A minibinder on the surface of CheW

The surface that this binder covers on the chemotaxis protein CheW from Aquitalea has three parts: a loop of mixed polar and apolar residues, a largely hydrophobic patch of strands, and a helical stretch at the end of the chain. The binder, 81 residues long, meets them with four helices.

Target sequence: MTEQHTSPDTEYLCFQLGTQYFACNILQVREILQYQRPTTIPQMPGFIHGVMNLRGSVLPVIDLAQRLGHGSGRVLRRSCIVIVETTASSGQDLGLLVDAVHEVISLPAADIMPPPPFGNPIRPDFIAGMAMQDGRHILLLNMEQVLSLEEMIGLAKPGVEQIKAAITGAVN

Starting binder sequence: MSEKAKRAVKNFGNTVLNVLKEAAQESDNKELGKRLAKMLEEFMEFFKDSAEDQRLVIMFILKFFLKFSPEEIDSLFEKLA

Predicted starting complex, target first:
Amino acid sequence: MTEQHTSPDTEYLCFQLGTQYFACNILQVREILQYQRPTTIPQMPGFIHGVMNLRGSVLPVIDLAQRLGHGSGRVLRRSCIVIVETTASSGQDLGLLVDAVHEVISLPAADIMPPPPFGNPIRPDFIAGMAMQDGRHILLLNMEQVLSLEEMIGLAKPGVEQIKAAITGAVN
Amino acid sequence: MSEKAKRAVKNFGNTVLNVLKEAAQESDNKELGKRLAKMLEEFMEFFKDSAEDQRLVIMFILKFFLKFSPEEIDSLFEKLA
Repeated sequence: MTEQHTSPDTEYLCFQLGTQYFACNILQVREILQYQRPTTIPQMPGFIHGVMNLRGSVLPVIDLAQRLGHGSGRVLRRSCIVIVETTASSGQDLGLLVDAVHEVISLPAADIMPPPPFGNPIRPDFIAGMAMQDGRHILLLNMEQVLSLEEMIGLAKPGVEQIKAAITGAVN
Repeated sequence: MSEKAKRAVKNFGNTVLNVLKEAAQESDNKELGKRLAKMLEEFMEFFKDSAEDQRLVIMFILKFFLKFSPEEIDSLFEKLA
């Protein structure tokens, strides 16, 4: 009979961008929100869909389709904002605009295949692997690479701390 | 939003902008300071008719680009109110 102990499998949140299925490690997911229109900010990089205030904390909403080079994201009836946190986001929450959220799936490491070597328009370092679910390919995202703040916006960490301290000092 | 609060938002935005412009002159912080100063200046002008939106974009820059916590941001606003 099935036991009560922890599965060795890794759990993934499955979601959709266009006709393609993706997944990310569930441990990186803080919550899933029904789409609410964020504040649109002009002159931001195109992959920044907008910003929102979530319970007193402001966070950017990323156009994930555009970040992946998969076209511009659209707001659809089933669209969601998936709130995530990664080490690459410096412990800061980010919202991901996705076309739909699907089930959580459990994948043993043996069921994860290497990403295809050719024909995939998405940067290979954004893909951690590939799996099959119900006859469909699911691309497992390497969120640490996808959501690297340093790469997305070119920030140097030493400069950030110096500027942060200067702002704090100037307010005093 | 009260008129006092609107002035506090503008004062806070200007304080942050001045620091960013000074950082734009330093070799260690020049690129980051320049990028953030331009961004903040353009955001404040675009939202000039909405102090609430101006506050949101100041908070966004502080949190997302400069890694301020919500508590730190609230403290900074309180000191300028």

Every structure and binding outcome described here is a computational prediction, not a measurement. Each mutant is made from the running best, initially the starting design, and ranked against it. All changes are in the binder.

The first mutant changes asparagine 29 to glutamine, leucine 32 to phenylalanine and phenylalanine 65 to valine. Asn29 touches target Gln162 and Ile163, Leu32 lies among target Leu155, Gly159, Val160 and Ile163, and Phe65 covers target Ile153 and Leu155. With these changes, the modelled complex seems about as tightly bound, and the starting design stays. Gln29 keeps a hydrogen bond to target Gln162, Phe32 holds similar neighbours, and Val65 hardly reaches its partners. Gains and losses may offset each other.

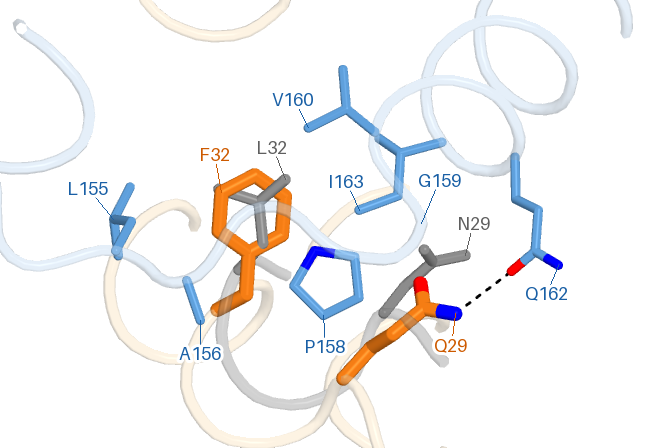
Leucine 32 to phenylalanine and asparagine 29 to glutamine near target Leu155, Gln162 and Ile163, with old side chains gray, new ones orange and target residues blue. Throughout, dashed lines are the polar contacts of just the one model drawn; the discussion ignores those that don't recur across predictions.

Next come leucine 56 to histidine, phenylalanine 64 to valine and phenylalanine 65 to asparagine. Leu56 rests on target Val51 and Val58, Phe64 on target Pro60, Leu94, Leu149 and Ile153, and Phe65 on target Ile153 and Leu155. The prediction flags this mutant as probably far looser than the running best. It cannot be placed reliably, so its contacts are unknown. Smaller or more polar side chains plausibly leave the hydrophobic patch poorly covered.

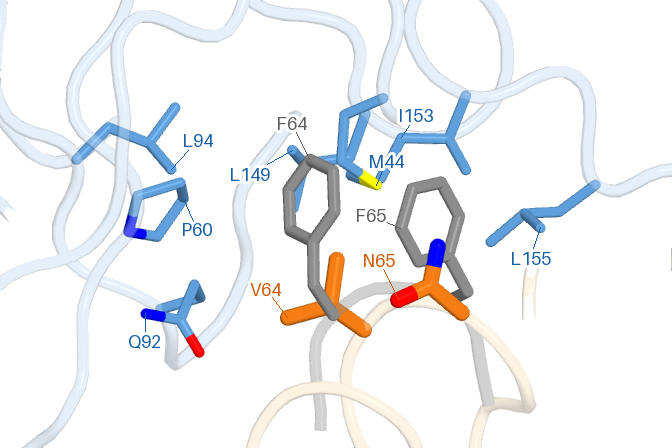
Phenylalanine 64 to valine and phenylalanine 65 to asparagine, with target Pro60, Leu149, Ile153 and Leu155.

The third mutant pairs asparagine 29 to serine with phenylalanine 43 to glycine. Asn29 hydrogen-bonds to target Gln162, and Phe43 presses against target Ile41 and Met44. This sequence is predicted to bind far more tightly and becomes the running best. Ser29 touches target Ile163, while Gly43 only grazes target Pro42. Binder Met39 now reaches target Gln43, and binder Glu42 hydrogen-bonds to it. Removing the ring may let the second helix settle against the target loop, although the two changes are not separated here.

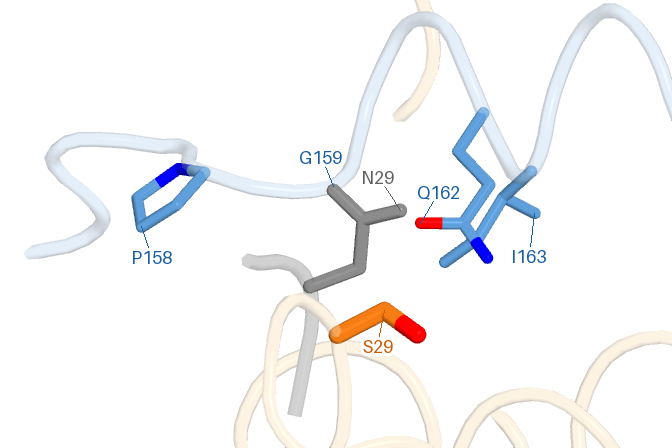
Asparagine 29 to serine, beside target Gln162 and Ile163.

Phenylalanine 64 to tyrosine adds a hydroxyl to a ring that now contacts target Pro60, Leu149 and Ile153. Under this change, the interface is expected to become neither stronger nor weaker, and Phe64 stays. Tyr64 remains on the patch and hydrogen-bonds to the backbone of target Val58 and Asp93. Those bonds may only repay the cost of taking the hydroxyl out of water.

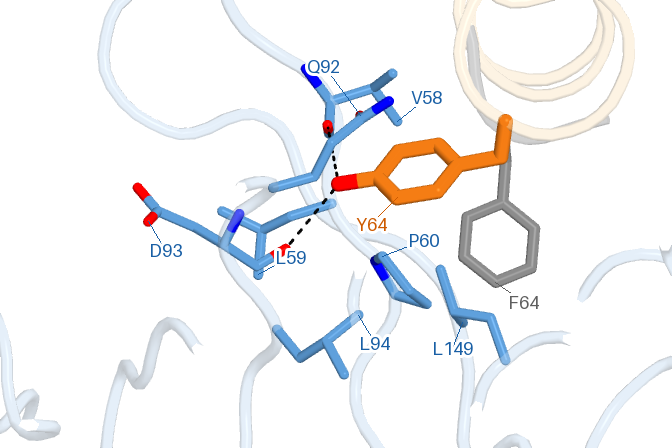
Phenylalanine 64 to tyrosine, among target Val58, Pro60, Asp93 and Leu149.

The fifth mutant changes lysine 38 to tyrosine and glutamate 72 to arginine. Lys38 leans on target Gln43, and Glu72 forms a salt bridge with target Lys164. With this pair, the computed complex seems more loosely bound. Tyr38 still meets target Gln43, but binder Met39 and Glu42 lose their contacts with it, and Arg72 merely brushes target Thr168. Either the charge reversal or the disturbed loop contacts could be responsible.

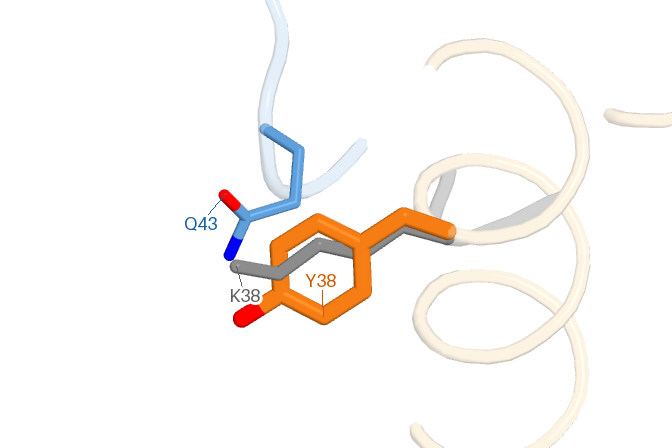
Lysine 38 to tyrosine, beside target Gln43.

Another mutant combines alanine 23 to isoleucine, leucine 62 to glutamate and leucine 66 to arginine. Ala23 and Leu66 both touch target Ile163, Leu66 also meets target Val160, and Leu62 just reaches target Ile167. The prediction marks the combination as probably much looser than the running best. No dependable arrangement of the complex emerges. Charges beside apolar target residues would be costly to bury, and the larger Ile23 might add crowding.

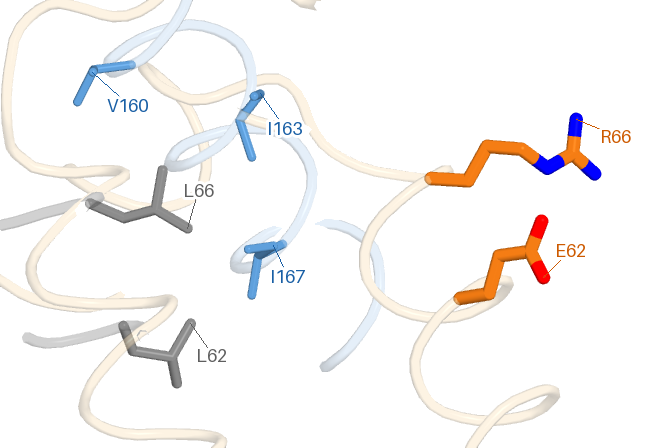
Leucine 66 to arginine and leucine 62 to glutamate, overlaid on the earlier design's pose, with target Val160, Ile163 and Ile167.

The seventh mutant carries arginine 35 to phenylalanine, isoleucine 61 to methionine and phenylalanine 64 to asparagine. Arg35 lies against target Leu155, Ile61 has no persistent target partner, and Phe64 covers target Pro60, Leu149 and Ile153. The sequence is predicted to bind more loosely. Phe35 and Asn64 make only glancing contacts, Met61 makes no lasting one, and binder Lys63 loses its hydrogen bond to target Ser57. Losing the ring at position 64 is a likely contributor, though it is not tested alone.

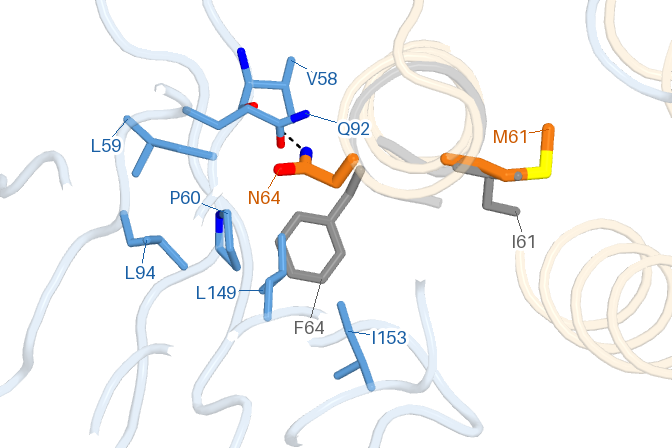
Phenylalanine 64 to asparagine and isoleucine 61 to methionine, with target Pro60, Gln92, Leu149 and Ile153.

In the fourth helix, glutamate 72 to alanine and leucine 76 to isoleucine alter the partners of target Lys164 and Val171, respectively. Under these changes, the predicted interface keeps about the same strength, and neither is carried forward. Ile76 still touches target Val171, while Ala72 gives up the salt bridge. That bridge therefore looks dispensable, as ion pairs open to water often are.

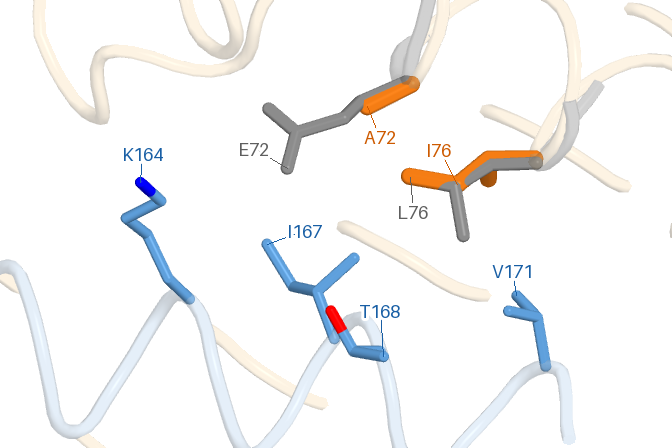
Leucine 76 to isoleucine and glutamate 72 to alanine, facing target Lys164 and Val171.

Glycine 43 to valine puts a branched side chain where the binder only skims target Pro42. With valine, the modelled complex seems more loosely bound. Val43 gains contact with target Ile41, but binder Met39 parts from target Gln43. As with the original phenylalanine, bulk here may hold the helix away from the loop, costing more than the added contact is worth.

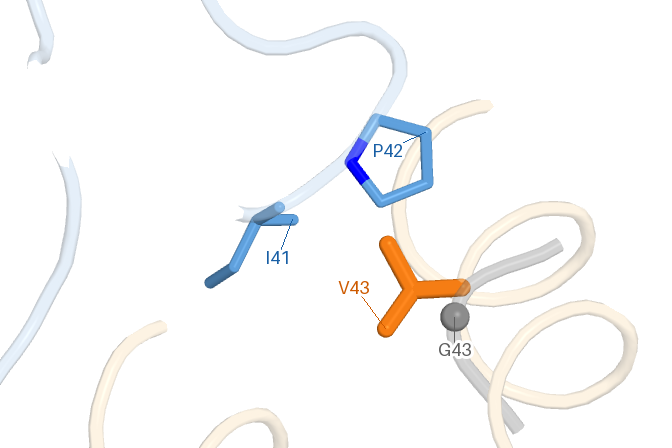
Glycine 43 to valine, beside target Ile41 and Pro42.

The tenth mutant changes phenylalanine 46 to glutamate, replacing a ring that rests on target Pro42. The prediction flags it as probably tighter than the running best, which it replaces. Glu46 hydrogen-bonds to target Thr40, and binder Met39 gains contact with target Ile41. This part of the loop appears to suit a hydrogen-bond acceptor better than an aromatic ring.

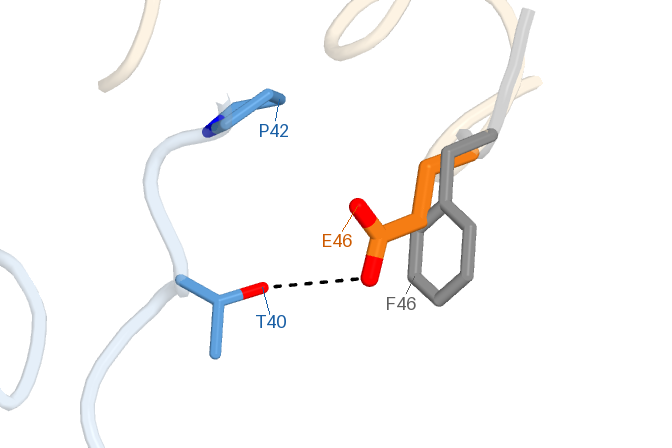
Phenylalanine 46 to glutamate, with target Thr40 and Pro42.

Aspartate 28 to glutamate lengthens a binder loop residue at the fringe of target Pro158, Gly159 and Gln162. The sequence is computed to bind with essentially unchanged tightness, so Asp28 stays. Glu28 makes the same faint contacts, as might be expected when the charge is conserved at the rim of an interface.

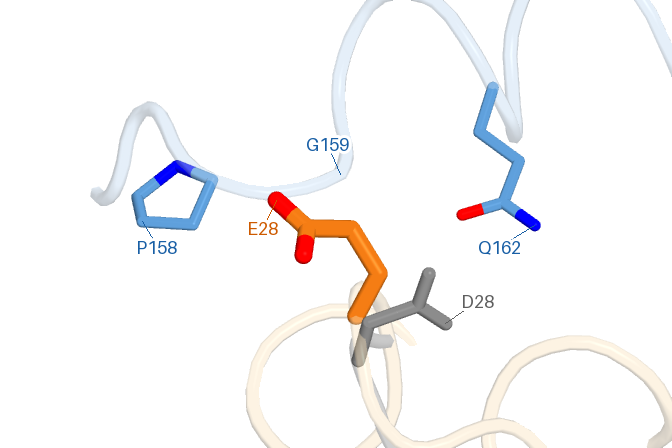
Aspartate 28 to glutamate, near target Pro158, Gly159 and Gln162.

Aspartate 53 to asparagine neutralizes a residue of the third helix that touches and hydrogen-bonds to target Thr39. Under this change, the interface is expected to weaken. Asn53 keeps both interactions, but the bond from binder Glu46 to target Thr40 disappears, as does the contact of binder Leu56 with target Met52. A carboxylate generally accepts hydrogen bonds more strongly than an amide and may anchor this region better.

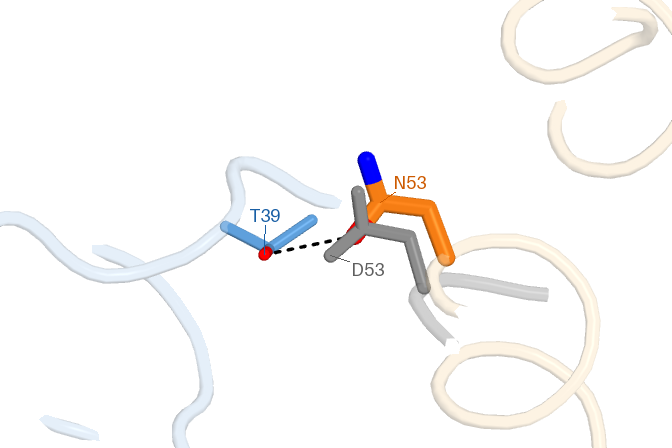
Aspartate 53 to asparagine, beside target Thr39.

The next mutant changes lysine 38 to histidine, glutamate 42 to asparagine and glycine 43 to tyrosine. Lys38 touches target Gln43, Glu42 hydrogen-bonds to it and lies on target Pro42, and Gly43 grazes that proline. With all three, the modelled complex seems far more loosely bound. His38 and Asn42 scarcely reach target Gln43. Tyr43 lies against target Ile41 and Pro42, while binder Met39 loses target Ile41 and Gln43. This again fits a penalty for bulk at position 43, perhaps compounded by the lost hydrogen bond.

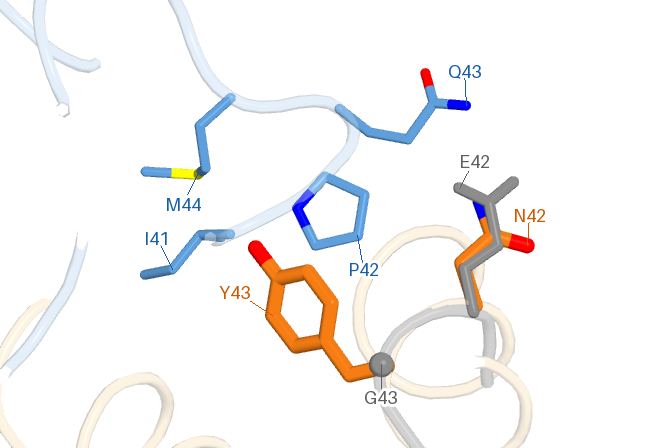
Glycine 43 to tyrosine and glutamate 42 to asparagine, along target Ile41, Pro42, Gln43 and Met44.

Arginine 35 to lysine comes together with phenylalanine 68 to leucine. In the running best, Arg35 hydrogen-bonds to the backbone of target Ile153 and Gly154, and Phe68 spans target Lys164 and Ile167. By prediction, this pair is probably looser than the running best. Lys35 lacks the backbone bonds and brings its charge near target Lys157, while Leu68 keeps only target Lys164. Repulsion and reduced apolar contact may both contribute, conservative though the changes look.

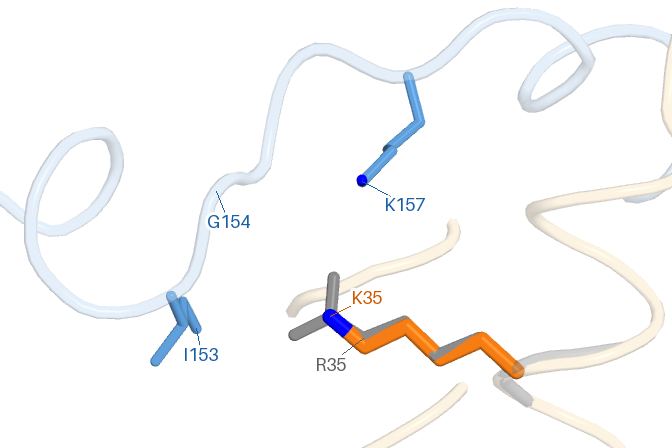
Arginine 35 to lysine, with target Ile153, Gly154 and Lys157.

Leucine 56 to threonine shortens a side chain now lying on target Met52, Asn53 and Val58. The sequence is predicted to bind about as tightly, and Leu56 is retained. Thr56 contacts target Thr39 and Val51 instead, which may make up for the partners it leaves.

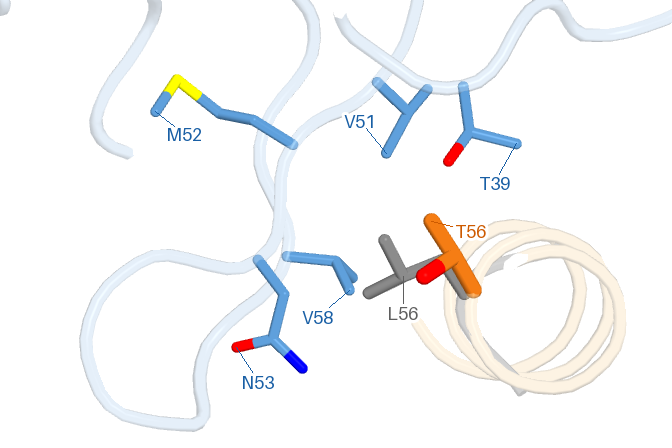
Leucine 56 to threonine, among target Thr39, Val51, Met52, Asn53 and Val58.

The sixteenth mutant changes phenylalanine 12 to leucine, aspartate 28 to glutamate and phenylalanine 47 to histidine. Phe12 touches target Val171, Asp28 skirts target Pro158, Gly159 and Gln162, and Phe47 rests on target Thr39. Under these changes, the interface is predicted to become stronger, and all three are kept. His47 stays on target Thr39 and hydrogen-bonds to both the backbone and side chain of target Thr40, whereas Leu12 and Glu28 make only marginal contacts. The polar ring is a plausible cause, since Glu28 alone makes little difference, but no mutant separates His47 from Leu12.

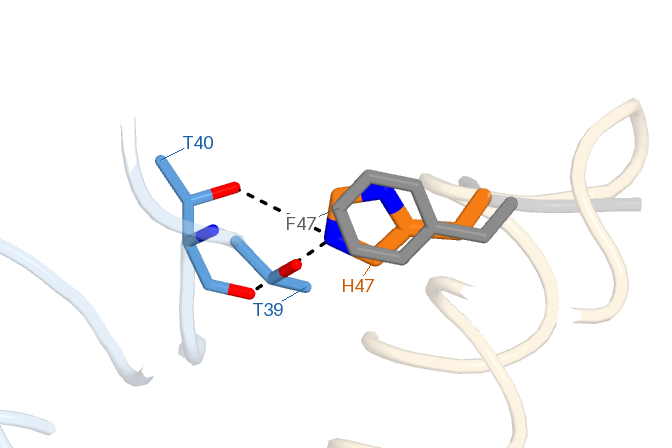
Phenylalanine 47 to histidine, beside target Thr39 and Thr40.

This mutant is the best of the series and ranks far above the start in predicted binding. It differs from the start by Leu12, Glu28, Ser29, Gly43, Glu46 and His47.

Final binder sequence: MSEKAKRAVKNLGNTVLNVLKEAAQESESKELGKRLAKMLEEGMEEHKDSAEDQRLVIMFILKFFLKFSPEEIDSLFEKLA

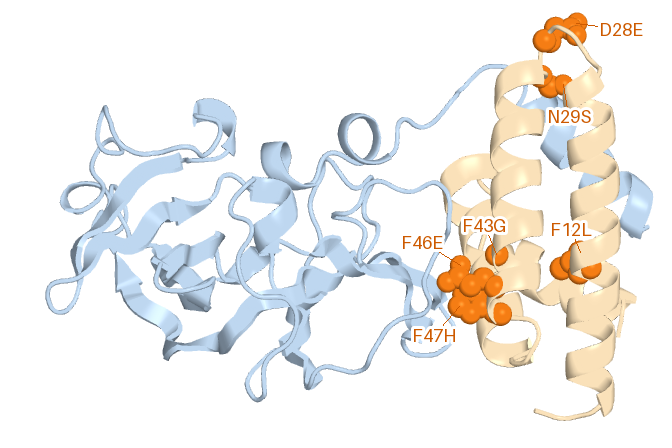
The whole final complex, with the target pale blue, the binder pale orange and the side chains that differ from the start as orange spheres.

The predictions favor a binder with a hydrophobic centre and a close-fitting polar edge. Binder Phe60 and Phe64 cover the patch around target Pro60, and position 64 appears to want an aromatic ring, with tyrosine serving equally well. Binder Ala23, Leu32 and Leu66 surround target Ile163, binder Val16, Val19 and Phe68 cover target Ile167, and binder Leu76 and Leu80 meet target Val171. Along the target loop from Thr39 to Met44, the favored binder has glycine at position 43, Met39 in close contact, and hydrogen bonds from Glu42, Glu46, His47 and Asp53. Binder Arg35 adds bonds to the target backbone at Ile153 and Gly154.

The clearest things to avoid are bulk at binder position 43 and an amide in place of Asp53. Combined changes also argue, less directly, against polar or charged residues in the hydrophobic centre and against positive charges near target Lys157 or Lys164. The predictions are more tolerant of either acid at binder position 28, threonine at 56, and alanine at 72 together with isoleucine at 76.